# A nanobody against a DUF1330 protein

The target was a DUF1330 domain-containing protein from Micromonosporaceae.

Target sequence: MTDQEPFRIVAVVEMATGHFEAGGRYEDEVLALLGRHGGQVERRLRTGDGGSEVQILAFESRAGYEAVLTDPARLSLRAALGVAAPTTRVLEVSDVP

Starting nanobody (VHH), numbered sequentially along the chain: QVQLQESGGGLVQAGGSLRLSCTTSGRTSNTLFYSWFRQAPGEEREFVGAIKLKDGKIYYADSVKGRFTISRDNAKNTFYLQMNSLKTEDTAVYYCAALELRKDGSTLEANDYWGQGTQVTVSS

The two are predicted to dock like this:
């Protein structure tokens, strides 16, 4: 009955050189998709030059995260950007007891 | 890692049909979905459709719904794009792709892999 432990990640996003604004808009659009897949943004941080973001995201399950990756809206946005698409390194994390 | 090879492209008259194949090989256990994209000269690469491997759900771009069908033959390690009622605006290089999600310790890596493309030309 109590809380399920969420699937929590830290995403380190690197915007493509020369495409920081487009990368930021892409991230805006993709993060807006989280809610329909049981996900939420717990924290979103951006470097002063706009070249990188650190995002703390939580999903009800890993399946929700995978659903975002395969969402047709994300696929279309990413295909349109091509080489301008951000790269992302993801760490699966838990609270430190 | 997964490797992808398209085949089946060619010249076809408007209103005709063509079936593209994407043969997959290598390590496929981490693949989340297979997809089709296309790119016409001077245009951005456009999503056509995808099949999610976990549940078999299939997605299509609005521009191709009702005309294109995705299917798989697991015994042949191949997925297909059946294209019917072709229009001249369907002319493009068609690519198949795979999204892999691999866990390496605490790190999750989402990688896109692409085939080399196959030309489809629809003449009026």
């Amino acid at each position: 009955m109590t809380d399920q432990e969420p699937f929590r990640i830290v995403a380190v996003v690197e915007m493509a050189t020369g495409h920081f604004e487009a990368g930021g808009r892409y991230e805006d659009e993709v993060l807006a998709l989280l809610g329909r897949h049981g996900g939420q943004v717990e924290r979103r941080l951006r470097t002063g030059d706009g070249g990188s973001e650190v995002q703390i995201l939580a999903f009800e399950s890993r399946a929700g995260y995978e659903a975002v990756l395969t969402d047709p809206a994300r696929l279309s946005l990413r295909a349109a950007l091509g080489v301008a698409a951000p790269t992302t390194r993801v760490l699966e994390v838990s609270d430190v007891p | 890692q997964v490797q992808l090879q398209e085949s089946g492209g060619g010249l076809v008259q408007a209103g005709g049909s063509l079936r593209l194949s994407c043969t997959t090989s290598g390590r496929t256990s981490n693949t989340l979905f297979y997809s089709w994209f296309r790119q016409a000269p001077g245009e951005e690469r456009e999503f056509v459709g995808a099949i999610k491997l976990k549940d078999g759900k299939i997605y299509y771009a609005d521009s191709v719904k009702g005309r294109f069908t995705i299917s798989r033959d697991n015994a042949k390690n191949t997925f297909y794009l059946q294209m019917n009622s072709l229009k001249t605006e369907d002319t493009a290089v068609y690519y198949c792709a795979a999204l892999e999600l691999r866990k390496d310790g605490s790190t999750l890596e989402a990688n896109d892999y692409w085939g080399q493309g196959t030309q489809v030309t629809v003449s009026s």

All structures, and all gains, losses and neutral effects, were computed rather than measured.

## Contacts with helix and strand

The first variant carried L32->Y in the binder's CDR1, where leucine had rested against E66 and T70 of a target helix. The substitution was expected to reduce affinity. No reliable binding mode emerged, perhaps because the aromatic ring was too bulky for this spot. The starting design remained the template, the best design so far and the basis for the next variant.

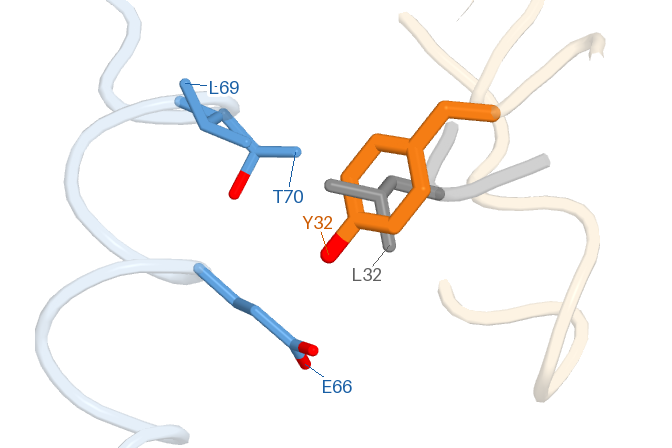
L32->Y near target E66, L69 and T70, with the old side chain gray, the new one orange and target residues blue. These views use one predicted model apiece and draw its polar contacts as dashes; the text follows the consensus of the predictions, so the two can differ.

L108->V changed a CDR3 leucine that touched target F7, Y65 and V90 and formed a backbone hydrogen bond with V90. A large reduction in affinity was expected, and the complex could not be modelled with confidence. Valine, shorter and branched nearer the backbone, may have failed to reach the target's aromatic rings.

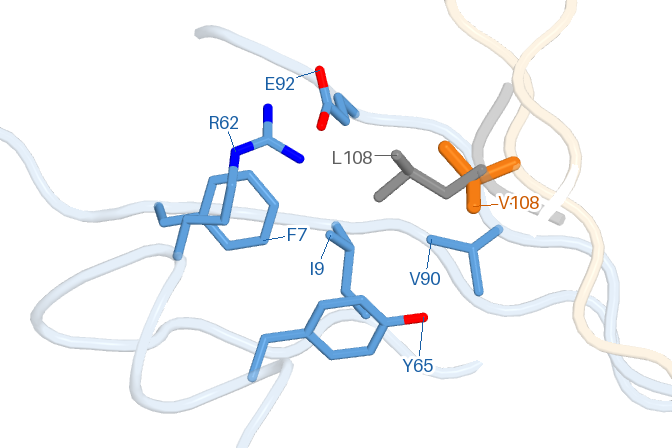
L108->V among target F7, I9, R62, Y65, V90 and E92.

The neighbouring binder residue, which only grazed target R89, V90 and L91, underwent T107->E. This was expected to enhance affinity. The glutamate lay against R89 and L91 and formed a salt bridge with R89, although binder F47 lost contact with target L75. Greater reach and a complementary charge probably explained the gain, and E107 entered the template.

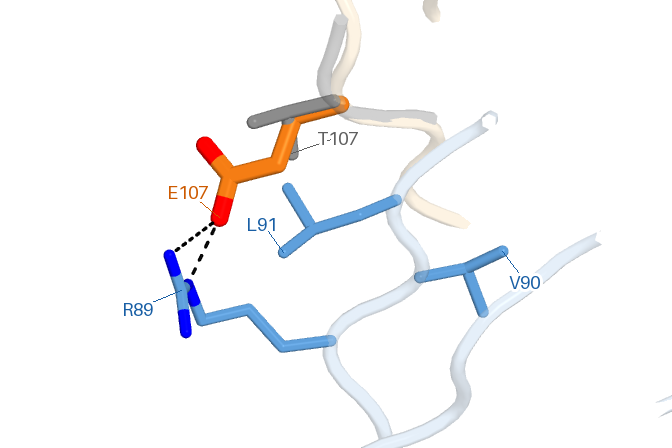
T107->E beside target R89, V90 and L91.

## The target surface from L69 to R78

L99->Q and D112->Y were made together in CDR3, where the leucine had touched target L69 and T70 and the aspartate had paired with target R78. The variant was expected to reduce affinity sharply, and its placement was uncertain. A polar amide may have suited L69 poorly, or the tyrosine may have been hard to accommodate; their effects could not be separated.

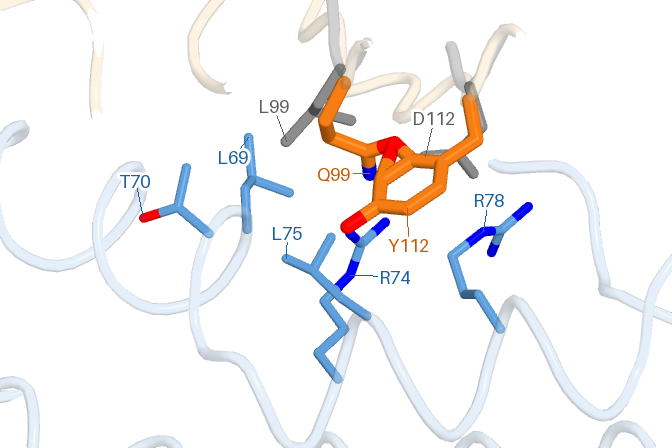
L99->Q and D112->Y laid onto the earlier design's pose, with target L69, T70, R74, L75 and R78.

In CDR2, K52->N replaced a lysine that had no persistent contact with the target. Predicted affinity was essentially unchanged. The asparagine brushed target T70, and binder L108 gained contact with target F7 relative to the template, but apparently neither mattered much. K52 stayed.

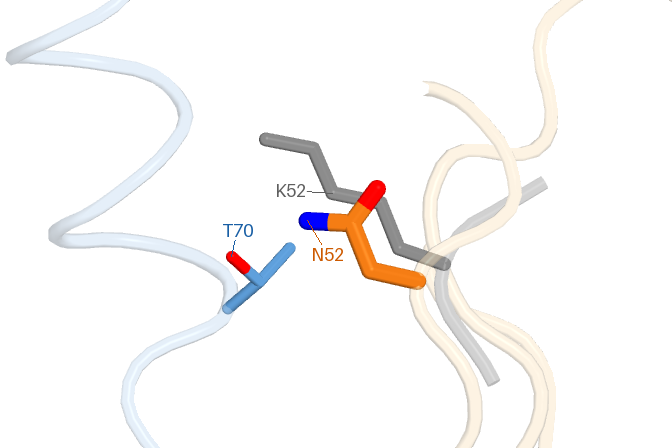
K52->N beside target T70.

D112->M, made alone, removed the binder's salt bridge with target R78. It was expected to enhance affinity greatly and was carried forward. Methionine itself only skimmed target L75, but binder F47 regained L75, binder K52 packed against and hydrogen-bonded to target T70, and binder K103 no longer sat near the like-charged target R62. The benefit may have come from better seating of the whole nanobody. Surface salt bridges often contribute little, since both charges must give up water to pair.

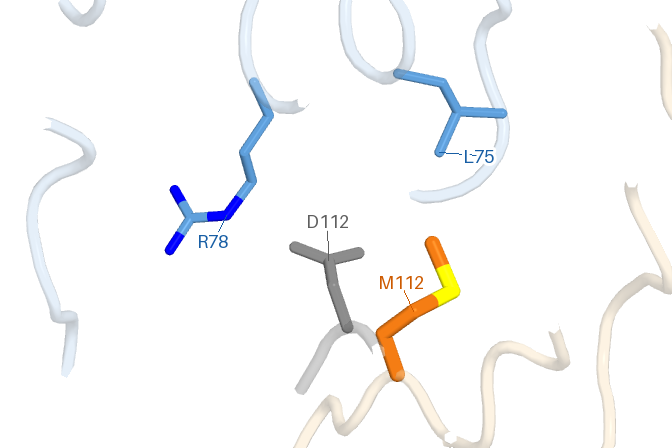
D112->M with target L75 and R78.

## CDR1 and CDR3 around the helical face

The next variant combined L32->G with E107->N. Binder L32 had contacted target E66 and T70, while binder E107 had engaged target R89 and L91. Affinity was expected to fall steeply. The nanobody adopted another orientation, in which neither new residue kept a stable contact. Losing packing at one site and a charge pair at another plausibly undermined the original arrangement.

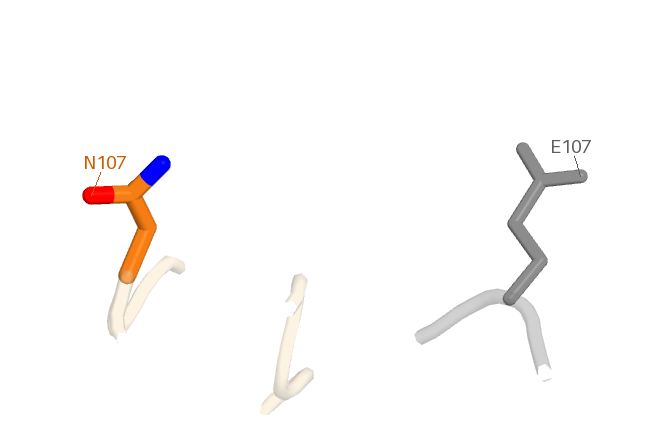
E107->N with the old binder laid onto the new pose and no target residue close enough to draw.

L101->F and S106->T altered two CDR3 residues: a leucine lying on target Y65, E66 and L69, and a serine whose backbone bonded to that of target E92. Together they were expected to reduce affinity greatly. No dependable structure was obtained. Either the larger ring or the added branch beside the backbone bond could have disturbed the fit.

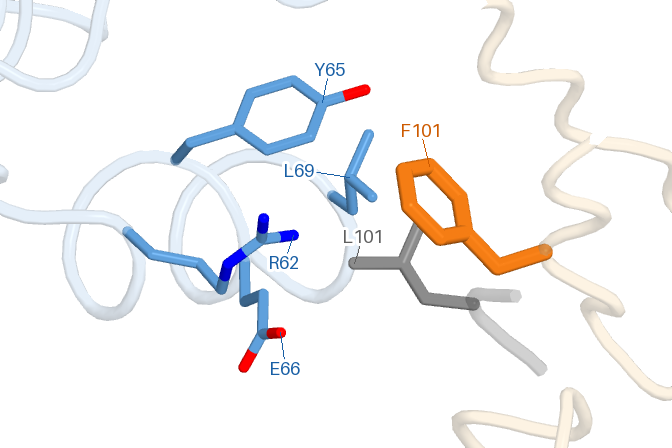
L101->F among target R62, Y65, E66 and L69.

Two binder leucines changed in L32->I and L99->F, the former having touched target E66 and T70 and the latter target L69. The pair was expected to reduce affinity. F99 still met L69, but I32 scarcely reached T70. Binder K52 also lost its hold on T70, as did binder A110 on L69. Keeping both side chains hydrophobic was apparently insufficient once their shapes changed.

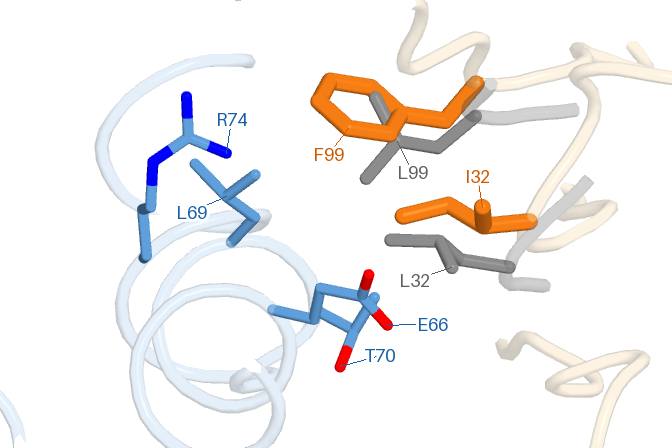
L32->I and L99->F with target E66, L69, T70 and R74.

F33->W enlarged the CDR1 ring that sat against target T70 and L75. The expected result was a severe loss of affinity. Tryptophan touched the same two residues, so the contacts did not explain the outcome, although strain from the extra bulk was one possibility.

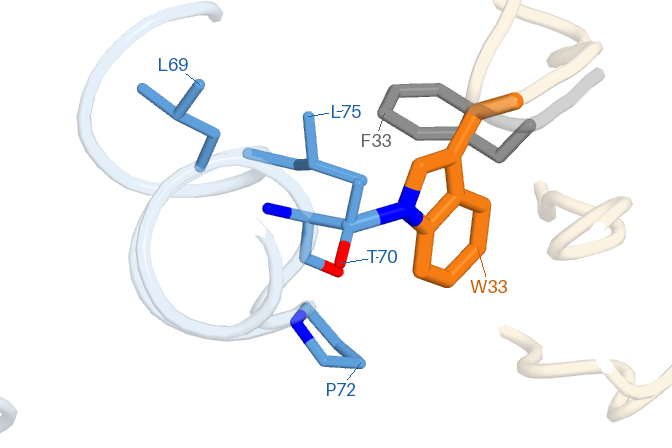
F33->W near target L69, T70, P72 and L75.

With L101->Y, a phenol replaced the binder leucine on target Y65, E66 and L69. This variant was expected to reduce affinity. Tyrosine retained those contacts and added a hydrogen bond to target R62, while binder L108 reached target E92. However, binder K103 came close to R62 again and binder K52 lost its hydrogen bond to target T70. These indirect costs may have outweighed the new bond.

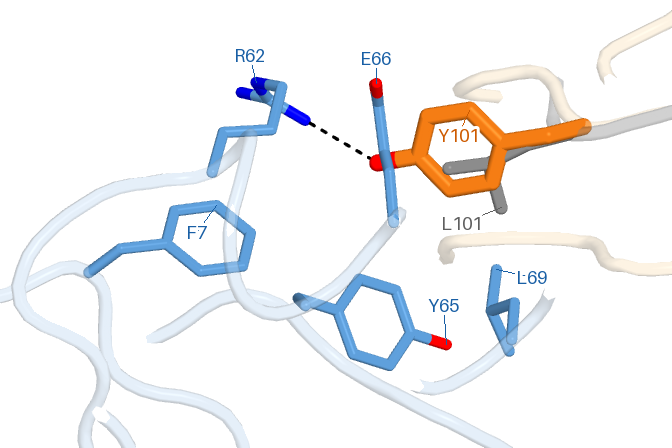
L101->Y among target F7, R62, Y65, E66 and L69.

L32->Y was then paired with K103->H, changing both the binder leucine on target E66 and T70 and the lysine that formed a salt bridge with target E92. A large drop in affinity was expected, and the binding geometry was unresolved. The tyrosine had been unfavourable alone in an earlier template, and histidine, shorter than lysine and mostly uncharged, may have added to the cost.

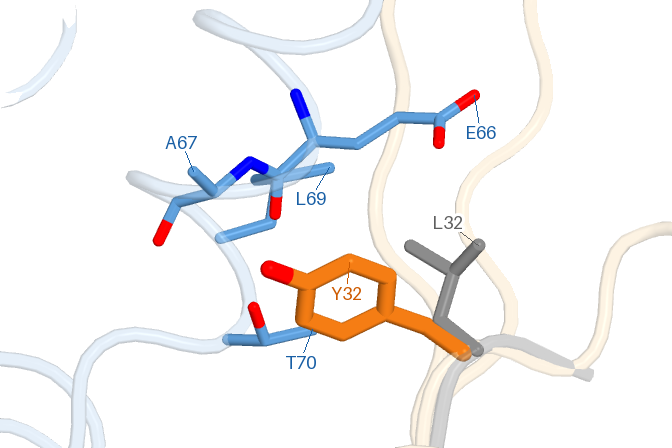
L32->Y laid onto the earlier design's pose, with target E66, A67, L69 and T70.

L101->Q put a polar side chain of similar size where the binder leucine met target Y65, E66 and L69. It was expected to reduce affinity strongly, and no convincing complex was found. Taken with the aromatic variants, this suggested that the patch preferred a side chain both nonpolar and moderate in size.

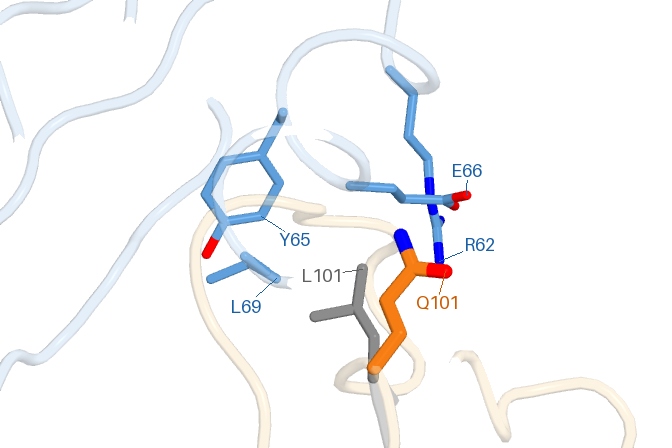
L101->Q laid onto the earlier design's pose, with target R62, Y65, E66 and L69.

## The target strand and binder position 32

E107->D shortened the binder acid that lay along target R89 and L91 and paired with the arginine. Affinity was expected to decline. Aspartate preserved the salt bridge but lost the packing against both residues, implying that glutamate's extra methylene group supplied something that charge alone could not.

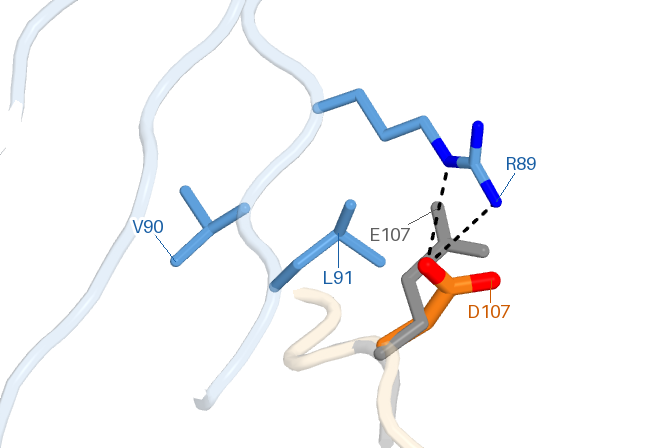
E107->D beside target R89, V90 and L91.

E107->K reversed the charge facing target R89, and the accompanying L108->M replaced the binder leucine on target F7, Y65 and V90. The combination was expected to reduce affinity greatly. K107 touched only target L91. M108 kept F7, V90 and the backbone bond but exchanged Y65 for target E92, and binder K103 approached target R62. The lost salt bridge was a likely contributor, though neither substitution was tested alone.

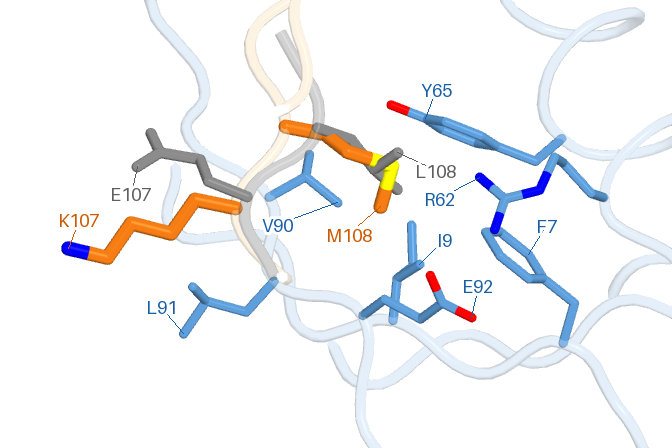
E107->K and L108->M with target F7, I9, R62, Y65, V90, L91 and E92.

Back in CDR1, L32->D introduced an acid where leucine had touched target E66 and T70. The expected effect on affinity was neutral, and the template kept L32. The nanobody was placed differently, with D32 making no lasting contact, possibly because E66 repelled it. The result therefore did not show that aspartate could serve in the original binding mode.

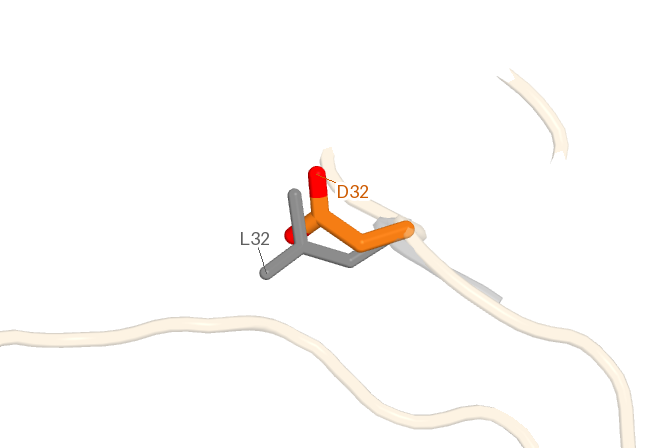
L32->D with the old binder laid onto the new pose and no target residue near enough to draw.

L108->W brought an indole to the CDR3 position that contacted target F7 and Y65 and bonded to the backbone of target V90. A marked reduction in affinity was expected, with no trustworthy placement of the binder. Since the smaller valine had also fared badly, this site seemed to accept only a narrow range of shapes.

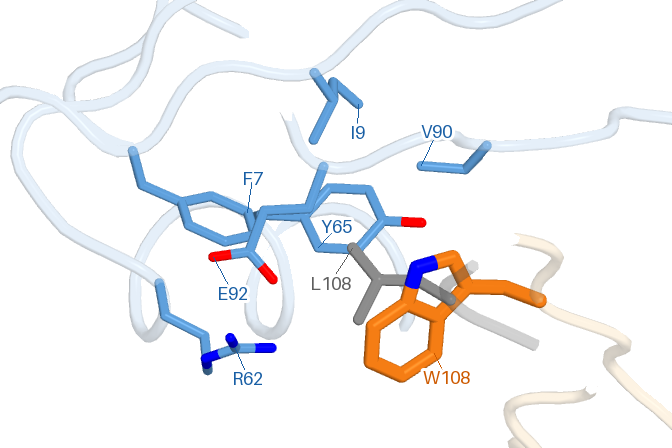
L108->W among target F7, I9, R62, Y65, V90 and E92.

## The neighbourhoods of target T70 and E92

T31->I and F33->A came together in CDR1. The threonine had no regular partner on the target, whereas the phenylalanine lay on target T70 and L75. This variant was expected to enhance affinity greatly, and both substitutions joined the template. I31 likewise had no regular partner, and A33 kept only T70. Binder L32 gained target L69 and binder L99 gained T70, while binder K52 lost its hydrogen bond to T70 and binder L108 lost target Y65. Removing the ring may have let the nearby leucines settle against the helix, consistent with the tryptophan result, but an effect of I31 on loop shape could not be excluded.

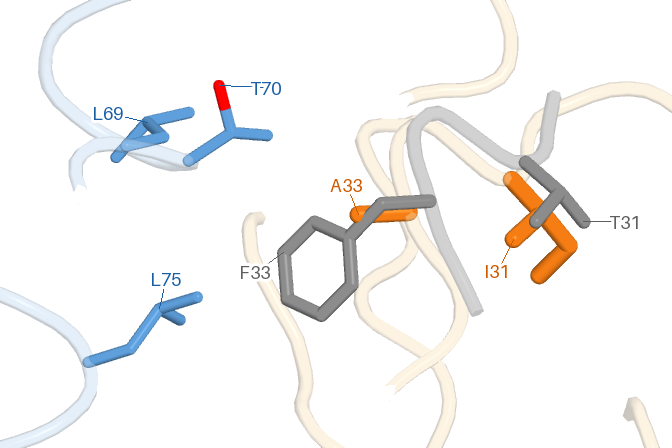
T31->I and F33->A with target L69, T70 and L75.

K103->S removed the CDR3 lysine's salt bridge with target E92. Affinity was expected to stay about the same. Serine hydrogen-bonded to target R62, and binder L108 recovered target Y65, which perhaps offset the lost charge pair. The template retained K103.

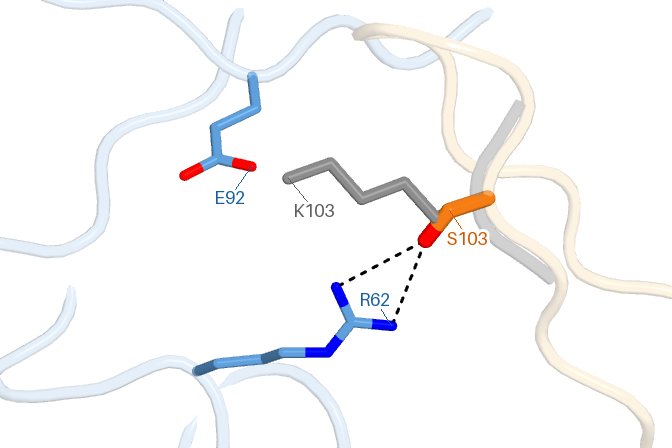
K103->S with target R62 and E92.

## The interface as a whole

The best design carried T31->I, F33->A, T107->E and D112->M, which together were expected to enhance affinity greatly over the start. Its interface was predicted with confidence.

Final sequence: QVQLQESGGGLVQAGGSLRLSCTTSGRTSNILAYSWFRQAPGEEREFVGAIKLKDGKIYYADSVKGRFTISRDNAKNTFYLQMNSLKTEDTAVYYCAALELRKDGSELEANMYWGQGTQVTVSS

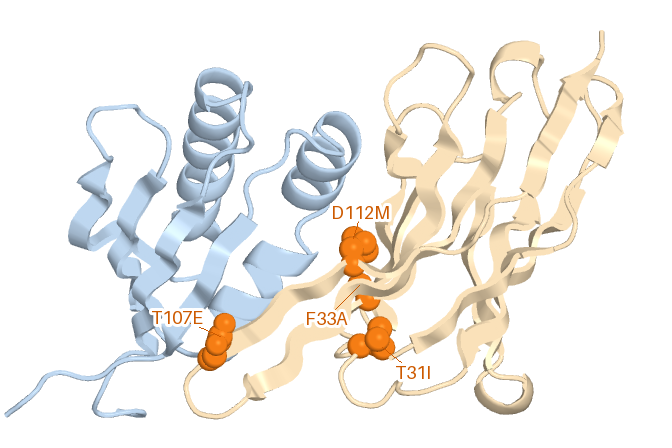
The final complex, with the target pale blue, the binder pale orange and side chains that differ from the start as orange spheres.

On the target's helical patch of Y65, E66, L69 and T70, the predictions favoured leucines at binder positions 32, 99 and 101, with a small alanine at 33 accompanied by isoleucine at 31. Binder framework residues F37, F47 and Y59, never varied, covered target P72, L75, S76 and A79. At binder position 112, methionine was preferred to a salt-bridging aspartate.

Along the strand, the favoured arrangement joined the backbones of binder S106 and L108 to target E92 and V90. It placed leucine at 108 against target F7, and at 107 a glutamate long enough both to pair with target R89 and to pack against target L91. Binder positions 52 and 103 each tolerated a smaller, neutral polar residue.

The predictions argued against tyrosine at binder position 32, tryptophan at 33, aromatic or polar replacements at 101, a shorter acid or probably a positive charge at 107, and side chains smaller or much larger than leucine at 108.